Side-chain replacements in a nanobody against a Protofrankia monooxygenase

The target is an antibiotic biosynthesis monooxygenase from Protofrankia. The site consists mainly of a helix rich in charged residues and a neighboring strand of mostly small ones.

Target sequence: MSASSTFRIVLTQQITPGREREFEETWLQVAPDAAKQPGNLGAWLVRSTDDPSTYYIFGEWANEQAYQEFQRNPEHLEHRKRLHALRTSFSAAAGTVVAHLPGVDARTYAEQAG

Starting nanobody (VHH) sequence: EVQLVESGGGLVQPGGSLRLSCTTSTSGFIEDEIGWYRQAPGKQRELVASIFDDGKAEYADSMKGRFTISRDNARNTVFLEMNNLTTEDTAVYYCNAEVQLRRTLLEMYWGQGTQVTVSS

The two are predicted to dock like this:
Amino acid sequence: MSASSTFRIVLTQQITPGREREFEETWLQVAPDAAKQPGNLGAWLVRSTDDPSTYYIFGEWANEQAYQEFQRNPEHLEHRKRLHALRTSFSAAAGTVVAHLPGVDARTYAEQAG
Amino acid sequence: EVQLVESGGGLVQPGGSLRLSCTTSTSGFIEDEIGWYRQAPGKQRELVASIFDDGKAEYADSMKGRFTISRDNARNTVFLEMNNLTTEDTAVYYCNAEVQLRRTLLEMYWGQGTQVTVSS
């Protein structure tokens, strides 16, 4: 078994109440540019089940350097400002993958149906 | 804890100017990017201008040439100079900061806002 040392980002944000649909639409418009960045392995936009104005973004990167280069990309900075305009709070934290335990069904039906 | 305090808002006639200030209370942290946003009644909050710790500034297209953002890192203060104001500039102006709390921990903070009213 080989371990992956890929890098993970967890974003937590609260969206201005009543603007949640606008946030989702804006994210979907700008997220493809992030997906084109070198080292991007994918991302998930997740709505909290407990608070409809809270969203999580789970980002996957090949390594920390790829994420840092993305954070400073001028196109990303422009997109981030558009998203921040809809946020009342935002936090980004990161880590390196220590272990992954694949499930029996490694892909979700919801992701494939979308 | 990061706190942002805006000041400099007020009532001004069309064609007038105002200078907004945003002072941060960060101790031991460096603000990576500080921006000014505004929200007019019934409108979405929108970017006005932002500035990085190295002084690189960016502006929304509609603000070009009228507004200038600058920073004084020694005083932890960012300024927005607004010239040739029109009634369309009436809004609450908010300071926003992204702060690198740790190498890979980034948080965003808003100030309470300062009212700018442009009317004859």

Numbering is sequential along each chain and follows no antibody scheme. At the start, the binder's CDR3 loop runs along the target strand from Thr88 to Ala94, while residues from all three CDRs and the framework face the target helix around Arg80, Lys81 and His84. The structures and binding effects described here may be plausible, but all are computed and none is measured. Each mutant is made from, and compared with, the best design so far, called the reference.

1. The first mutant has glutamate in place of Met108, a CDR3 residue that lies against target His84, Arg87, Ser89 and Phe90 and shares a backbone hydrogen bond with Phe90. Predicted affinity decreases sharply, and the starting design remains the reference. The model finds no reliable bound arrangement. A likely reason is that a short, charged side chain is costly to bury where methionine supplies flexible, nonpolar packing.

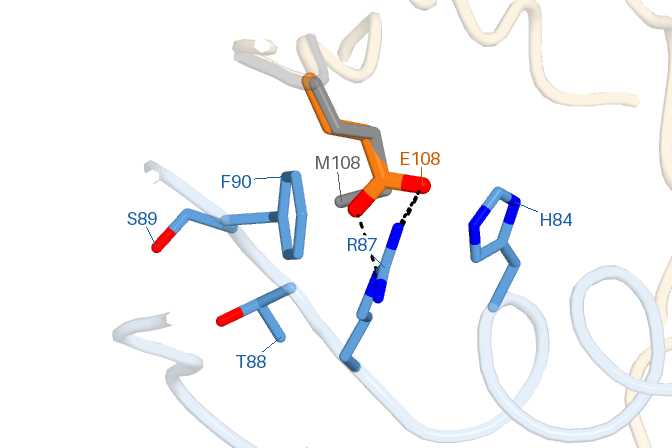
Glutamate (orange) in place of binder Met108 (gray), with target His84, Arg87, Thr88, Ser89 and Phe90 (blue). The close-ups each come from a single predicted structure, whose polar contacts are dashed; the text goes by what most predictions agree on, which may be fewer bonds.

2. This mutant carries lysine in place of Thr104 and aspartate in place of Glu107, both in CDR3. The original residues touch target Ala94 and Ser91, respectively. The result is a large predicted loss, and neither replacement is kept. The complex is too uncertain to read contacts from. The new charge or the shortened side chain may disturb the loop's fit along the strand, but their effects cannot be separated.

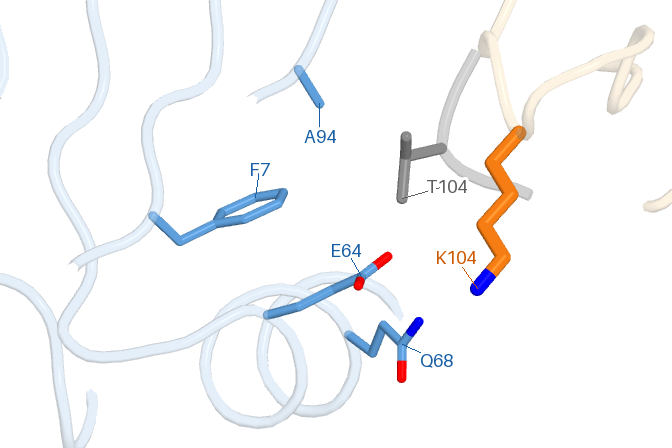
Lysine in place of binder Thr104, with target Phe7, Glu64, Gln68 and Ala94.

3. Lysine in place of Ser50 in CDR2 is combined with valine in place of Leu106 in CDR3. The serine grazes target Lys81, and the leucine's backbone hydrogen-bonds to that of target Ala92. By the model, the mutant is far less likely to bind, and it is set aside. No dependable placement emerges. A lysine beside target Lys81 could cause crowding and charge repulsion, although the valine may also contribute.

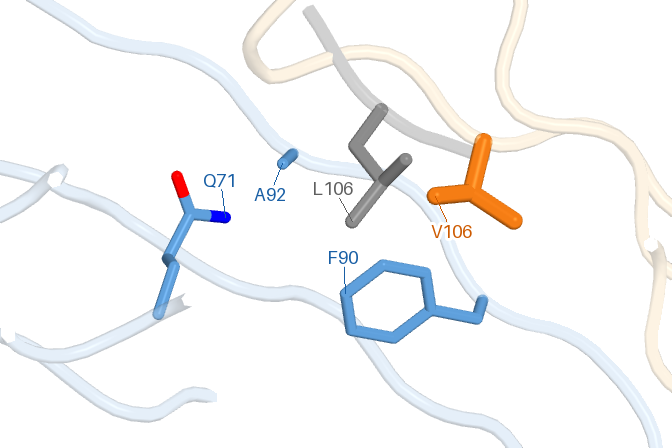
Valine in place of binder Leu106, with target Gln71, Phe90 and Ala92.

4. CDR3 receives isoleucine in place of Leu106 and methionine in place of Glu107, the residues that meet target Ala92 and Ser91. The mutant roughly matches the reference in silico and is not adopted. Ile106 keeps the backbone bond and Met107 still rests on the target serine. Backbone pairing needs no particular side chain, which may explain the tolerance, and the charge of binder Glu107 appears dispensable here.

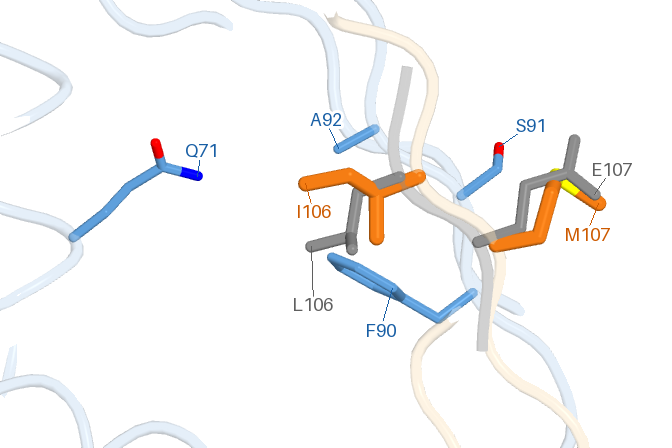
Isoleucine in place of binder Leu106 and methionine in place of Glu107, with target Gln71, Phe90, Ser91 and Ala92.

5. Aspartate in place of Glu33 shortens a CDR1 side chain that forms a salt bridge with target Lys81. The replacement is predicted to boost binding, and this mutant becomes the reference. Asp33 bridges to both Arg80 and Lys81 of the target, and binder Glu58 no longer sits close to the like charge of target Glu78. The shorter acid probably positions its charge better against the basic pair.

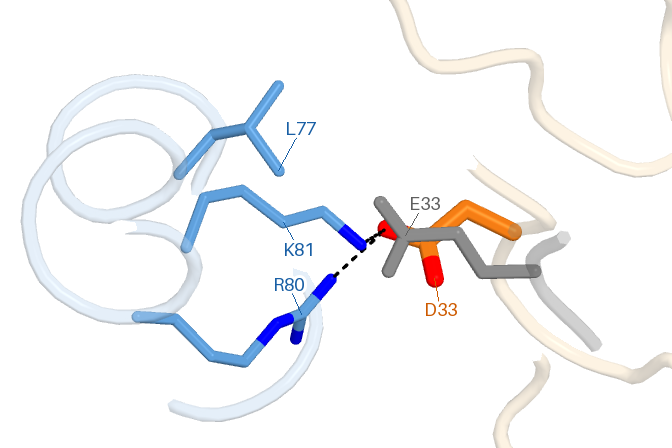
Aspartate in place of binder Glu33, with target Leu77, Arg80 and Lys81.

6. The next mutant has arginine in place of Glu58 and phenylalanine in place of Leu106. Glu58, in CDR2, now has no consistent target partner, while Leu106 pairs with the backbone of target Ala92. Predicted affinity decreases, so the reference stands. Arg58 only brushes target Glu78, with no salt bridge despite the opposite charges. Phe106 retains the backbone bond, but binder Glu98 loses its packing against target His84. That loss may matter, though it cannot be traced to either replacement.

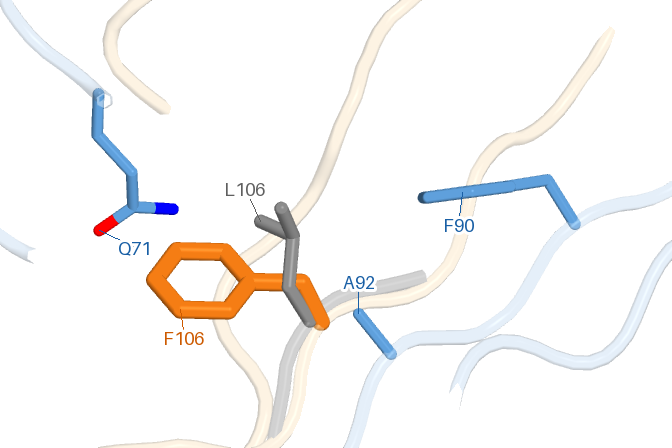
Phenylalanine in place of binder Leu106, with target Gln71, Phe90 and Ala92.

7. Alanine in place of Ser50 accompanies glycine in place of Leu106. In the reference, the serine rests against target Lys81 and the leucine is backbone-bonded to target Ala92. The mutant greatly underperforms in silico and is dropped. The model cannot settle on a complex. Glycine may make the paired stretch of CDR3 too flexible, and alanine removes a hydroxyl near the target lysine; either or both could be responsible.

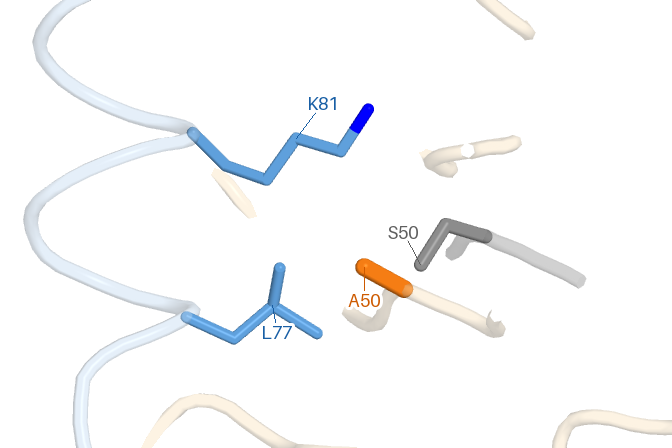
Alanine in place of binder Ser50, with target Leu77 and Lys81.

8. CDR3 takes tyrosine in place of Glu98 and tyrosine in place of Leu106. Glu98 forms a salt bridge with target Arg80 and both touches and hydrogen-bonds to target His84; Leu106 pairs with target Ala92. The outcome is a predicted gain, and both tyrosines enter the reference. Tyr98 lies against target Arg80, His84 and Phe90, while Tyr106 preserves the backbone bond. Binder Asp32 switches its salt bridge from target Arg72 to Arg80. A ring spanning helix and strand, with another acid taking over the arginine, is a plausible explanation, but neither tyrosine is tested alone.

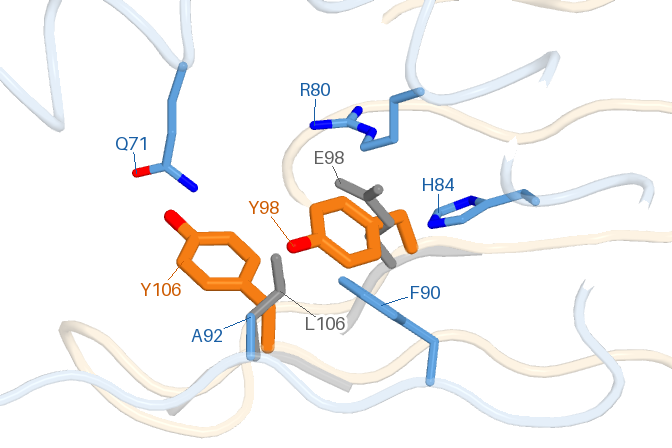
Tyrosines in place of binder Glu98 and Leu106, with target Gln71, Arg80, His84, Phe90 and Ala92.

9. Arginine in place of Leu105 changes the CDR3 residue that covers target Ala93. This is predicted to diminish binding, and leucine stays. Arg105 still touches the alanine, so the contacts alone do not explain the result. The target's small methyl group may simply favor a nonpolar partner over a charged one.

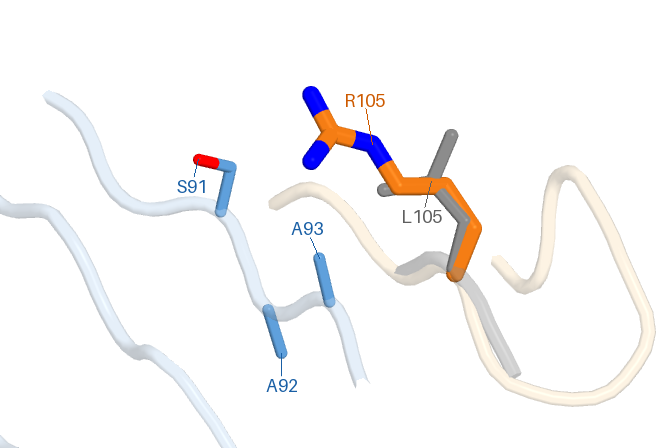
Arginine in place of binder Leu105, with target Ser91, Ala92 and Ala93.

10. This mutant has tyrosine in place of Asp33, currently salt-bridged to target Arg80, and glutamine in place of Ser50, which contacts target Lys81. Predicted affinity decreases steeply, leaving the reference unchanged. No trustworthy bound structure is obtained. Together the replacements remove a negative charge and add bulk opposite the target's basic pair, which probably spoils both charge matching and fit.

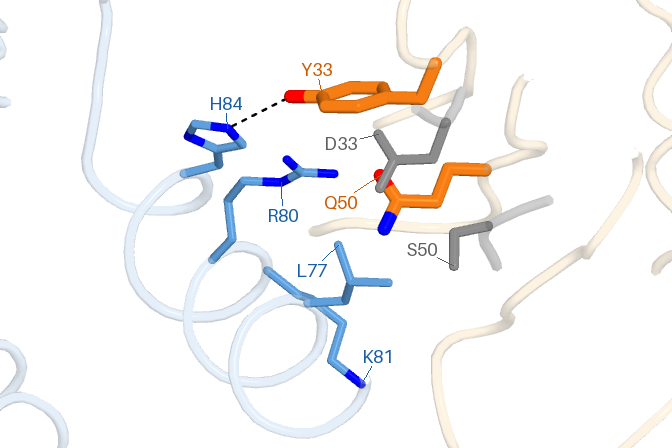
Tyrosine in place of binder Asp33 and glutamine in place of Ser50, with target Leu77, Arg80, Lys81 and His84.

11. Methionine in place of Glu58 alters a CDR2 residue that has no lasting contact with the target. By the model, this mutant is more likely to bind, and it becomes the reference. Met58 lies against target Leu77 and Glu78. Target Lys81 also gains packing from binder Tyr37 and a hydrogen bond from binder Asn96. A long, flexible, uncharged side chain can apparently reach the leucine without being repelled by the adjacent glutamate.

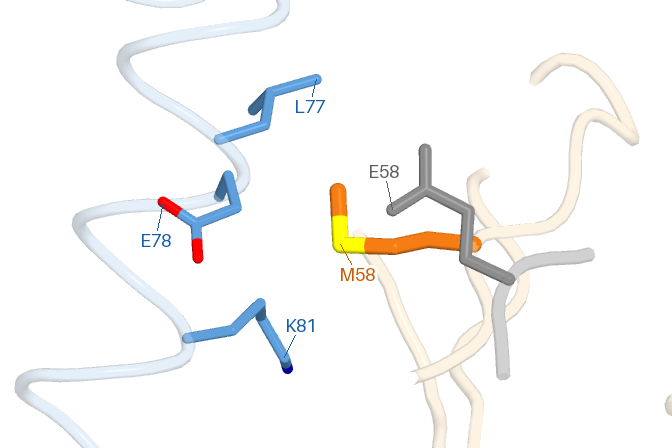
Methionine in place of binder Glu58, with target Leu77, Glu78 and Lys81.

12. CDR2 receives proline in place of Ser50, which now hydrogen-bonds to target Lys81. A large predicted loss follows, and serine is retained. Pro50 hardly reaches the lysine. The salt bridges from binder Asp32 to target Arg80 and from binder Asp33 to target Lys81 disappear, as does the contact of binder Phe52 with target Leu77. New contacts from binder Arg45 to target Arg19 and binder Thr104 to target Ala94 do not compensate. Proline lacks the hydroxyl and constrains the backbone, which probably shifts the surface facing the helix.

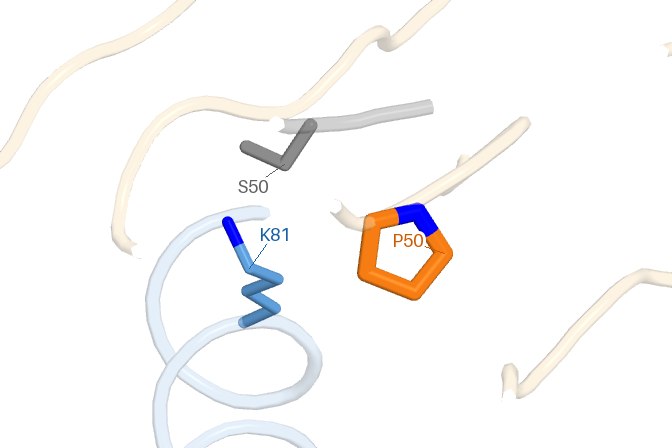
Proline in place of binder Ser50, with target Lys81.

13. Arginine in place of Leu105, the partner of target Ala93, is now tested with Met58 present. The mutant underperforms the reference in silico and is not kept. Arg105 maintains the alanine contact, binder Thr104 meets target Phe7 and Glu64, and binder Tyr106 meets target Gln71. However, target Arg80 loses its salt bridge with binder Asp32, and target Lys81 its hydrogen bond with binder Asn96. The added packing seems not to offset these losses and the less suitable partner for the alanine.

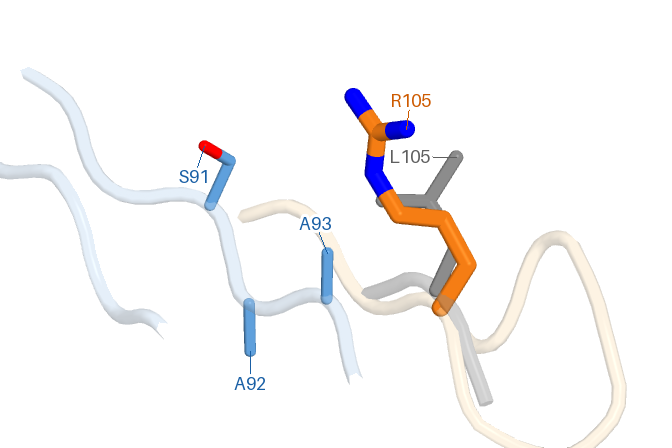
Arginine in place of binder Leu105, shown beside target Ser91, Ala92 and Ala93.

14. Tyrosine in place of Lys56 changes a CDR2 residue with no regular target partner. Predicted affinity is essentially unchanged, and the reference keeps its lysine. Tyr56 likewise fails to engage the target, suggesting that an aromatic ring adds little when it lies outside the contact surface.

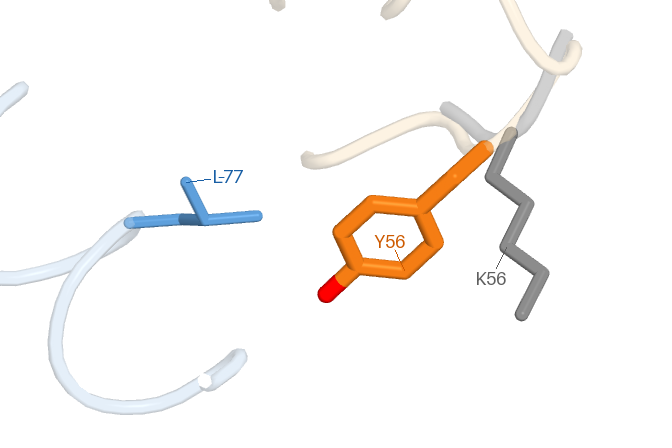
Tyrosine in place of binder Lys56, with target Leu77.

15. Arginine in place of Leu105 is paired with tyrosine in place of Glu107. The original residues rest on target Ala93 and Ser91, respectively. The combination is predicted to diminish binding greatly and is discarded. Tyr107 keeps the serine contact, but Arg105 leaves the alanine and merely skims target Ala92. Binder Ser50 gains packing with target Lys81, while binder Tyr37 loses its packing there and binder Asn96 its hydrogen bond; binder Asp32 also parts from target Arg80. The loss exceeds that with arginine alone, so the bulky tyrosine probably adds strain in this combination.

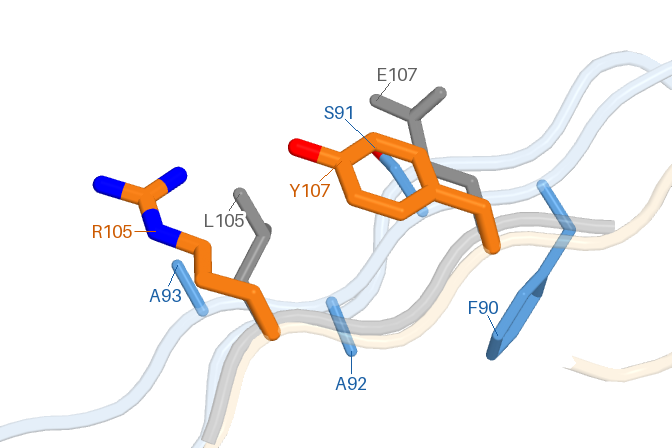
Tyrosine in place of binder Glu107 and arginine in place of Leu105, with target Phe90, Ser91, Ala92 and Ala93.

16. This mutant carries isoleucine in place of Met58, which contacts target Leu77 and Glu78, and threonine in place of Leu105, which contacts target Ala93. It is less likely to bind, by the model, and the reference holds. Ile58 only grazes target Glu78, and Thr105 scarcely reaches target Ala92. Binder Ser50 and Tyr106 gain packing with target Lys81 and Gln71, respectively. Both new side chains branch near the backbone and probably reach less well, though their shares of the loss are unknown.

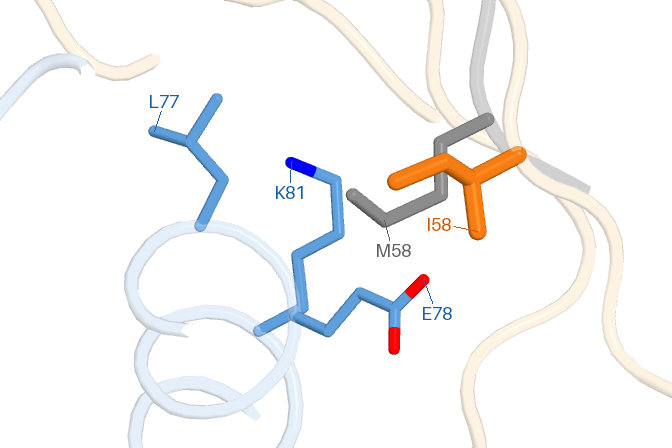
Isoleucine in place of binder Met58, with target Leu77, Glu78 and Lys81.

The best design overall is mutant 11, with aspartate in place of Glu33, methionine in place of Glu58, and tyrosines in place of Glu98 and Leu106. It far outperforms the starting nanobody in silico, and its interface is modelled with confidence.

Final sequence: EVQLVESGGGLVQPGGSLRLSCTTSTSGFIEDDIGWYRQAPGKQRELVASIFDDGKAMYADSMKGRFTISRDNARNTVFLEMNNLTTEDTAVYYCNAYVQLRRTLYEMYWGQGTQVTVSS

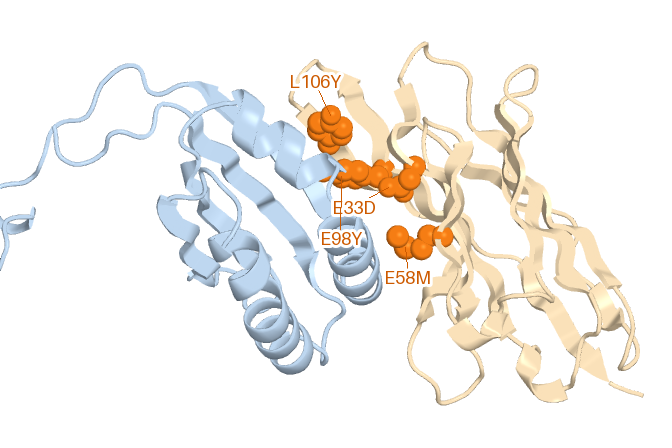
The final complex, with the target in pale blue, the binder in pale orange and the side chains that differ from the start as orange spheres.

At the target helix, the predictions favor short acids at binder positions 32 and 33 to meet target Arg80 and Lys81, with binder Tyr37, Ser50 and Asn96 adding hydrogen bonds to that lysine. Position 50 seems to need a small, polar residue: every mutant that changes it shows a large predicted loss, although only proline is tested alone. A long, uncharged side chain such as methionine suits position 58, beside target Leu77 and Glu78. Tyrosine at position 98 fits against target Arg80, His84 and Phe90, though its predicted benefit is seen only together with binder Tyr106.

At the target strand, the predictions favor keeping the backbone bonds from binder positions 106 and 108 to target Ala92 and Phe90, with methionine at 108 and leucine at 105. Position 106 accommodates leucine, isoleucine or tyrosine in the settings tested. The clearest binder choices to avoid are glutamate at 108, arginine at 105 and proline at 50. Bulky residues at 33 or 50 and glycine at 106 are also suspect, on the weaker evidence of paired replacements.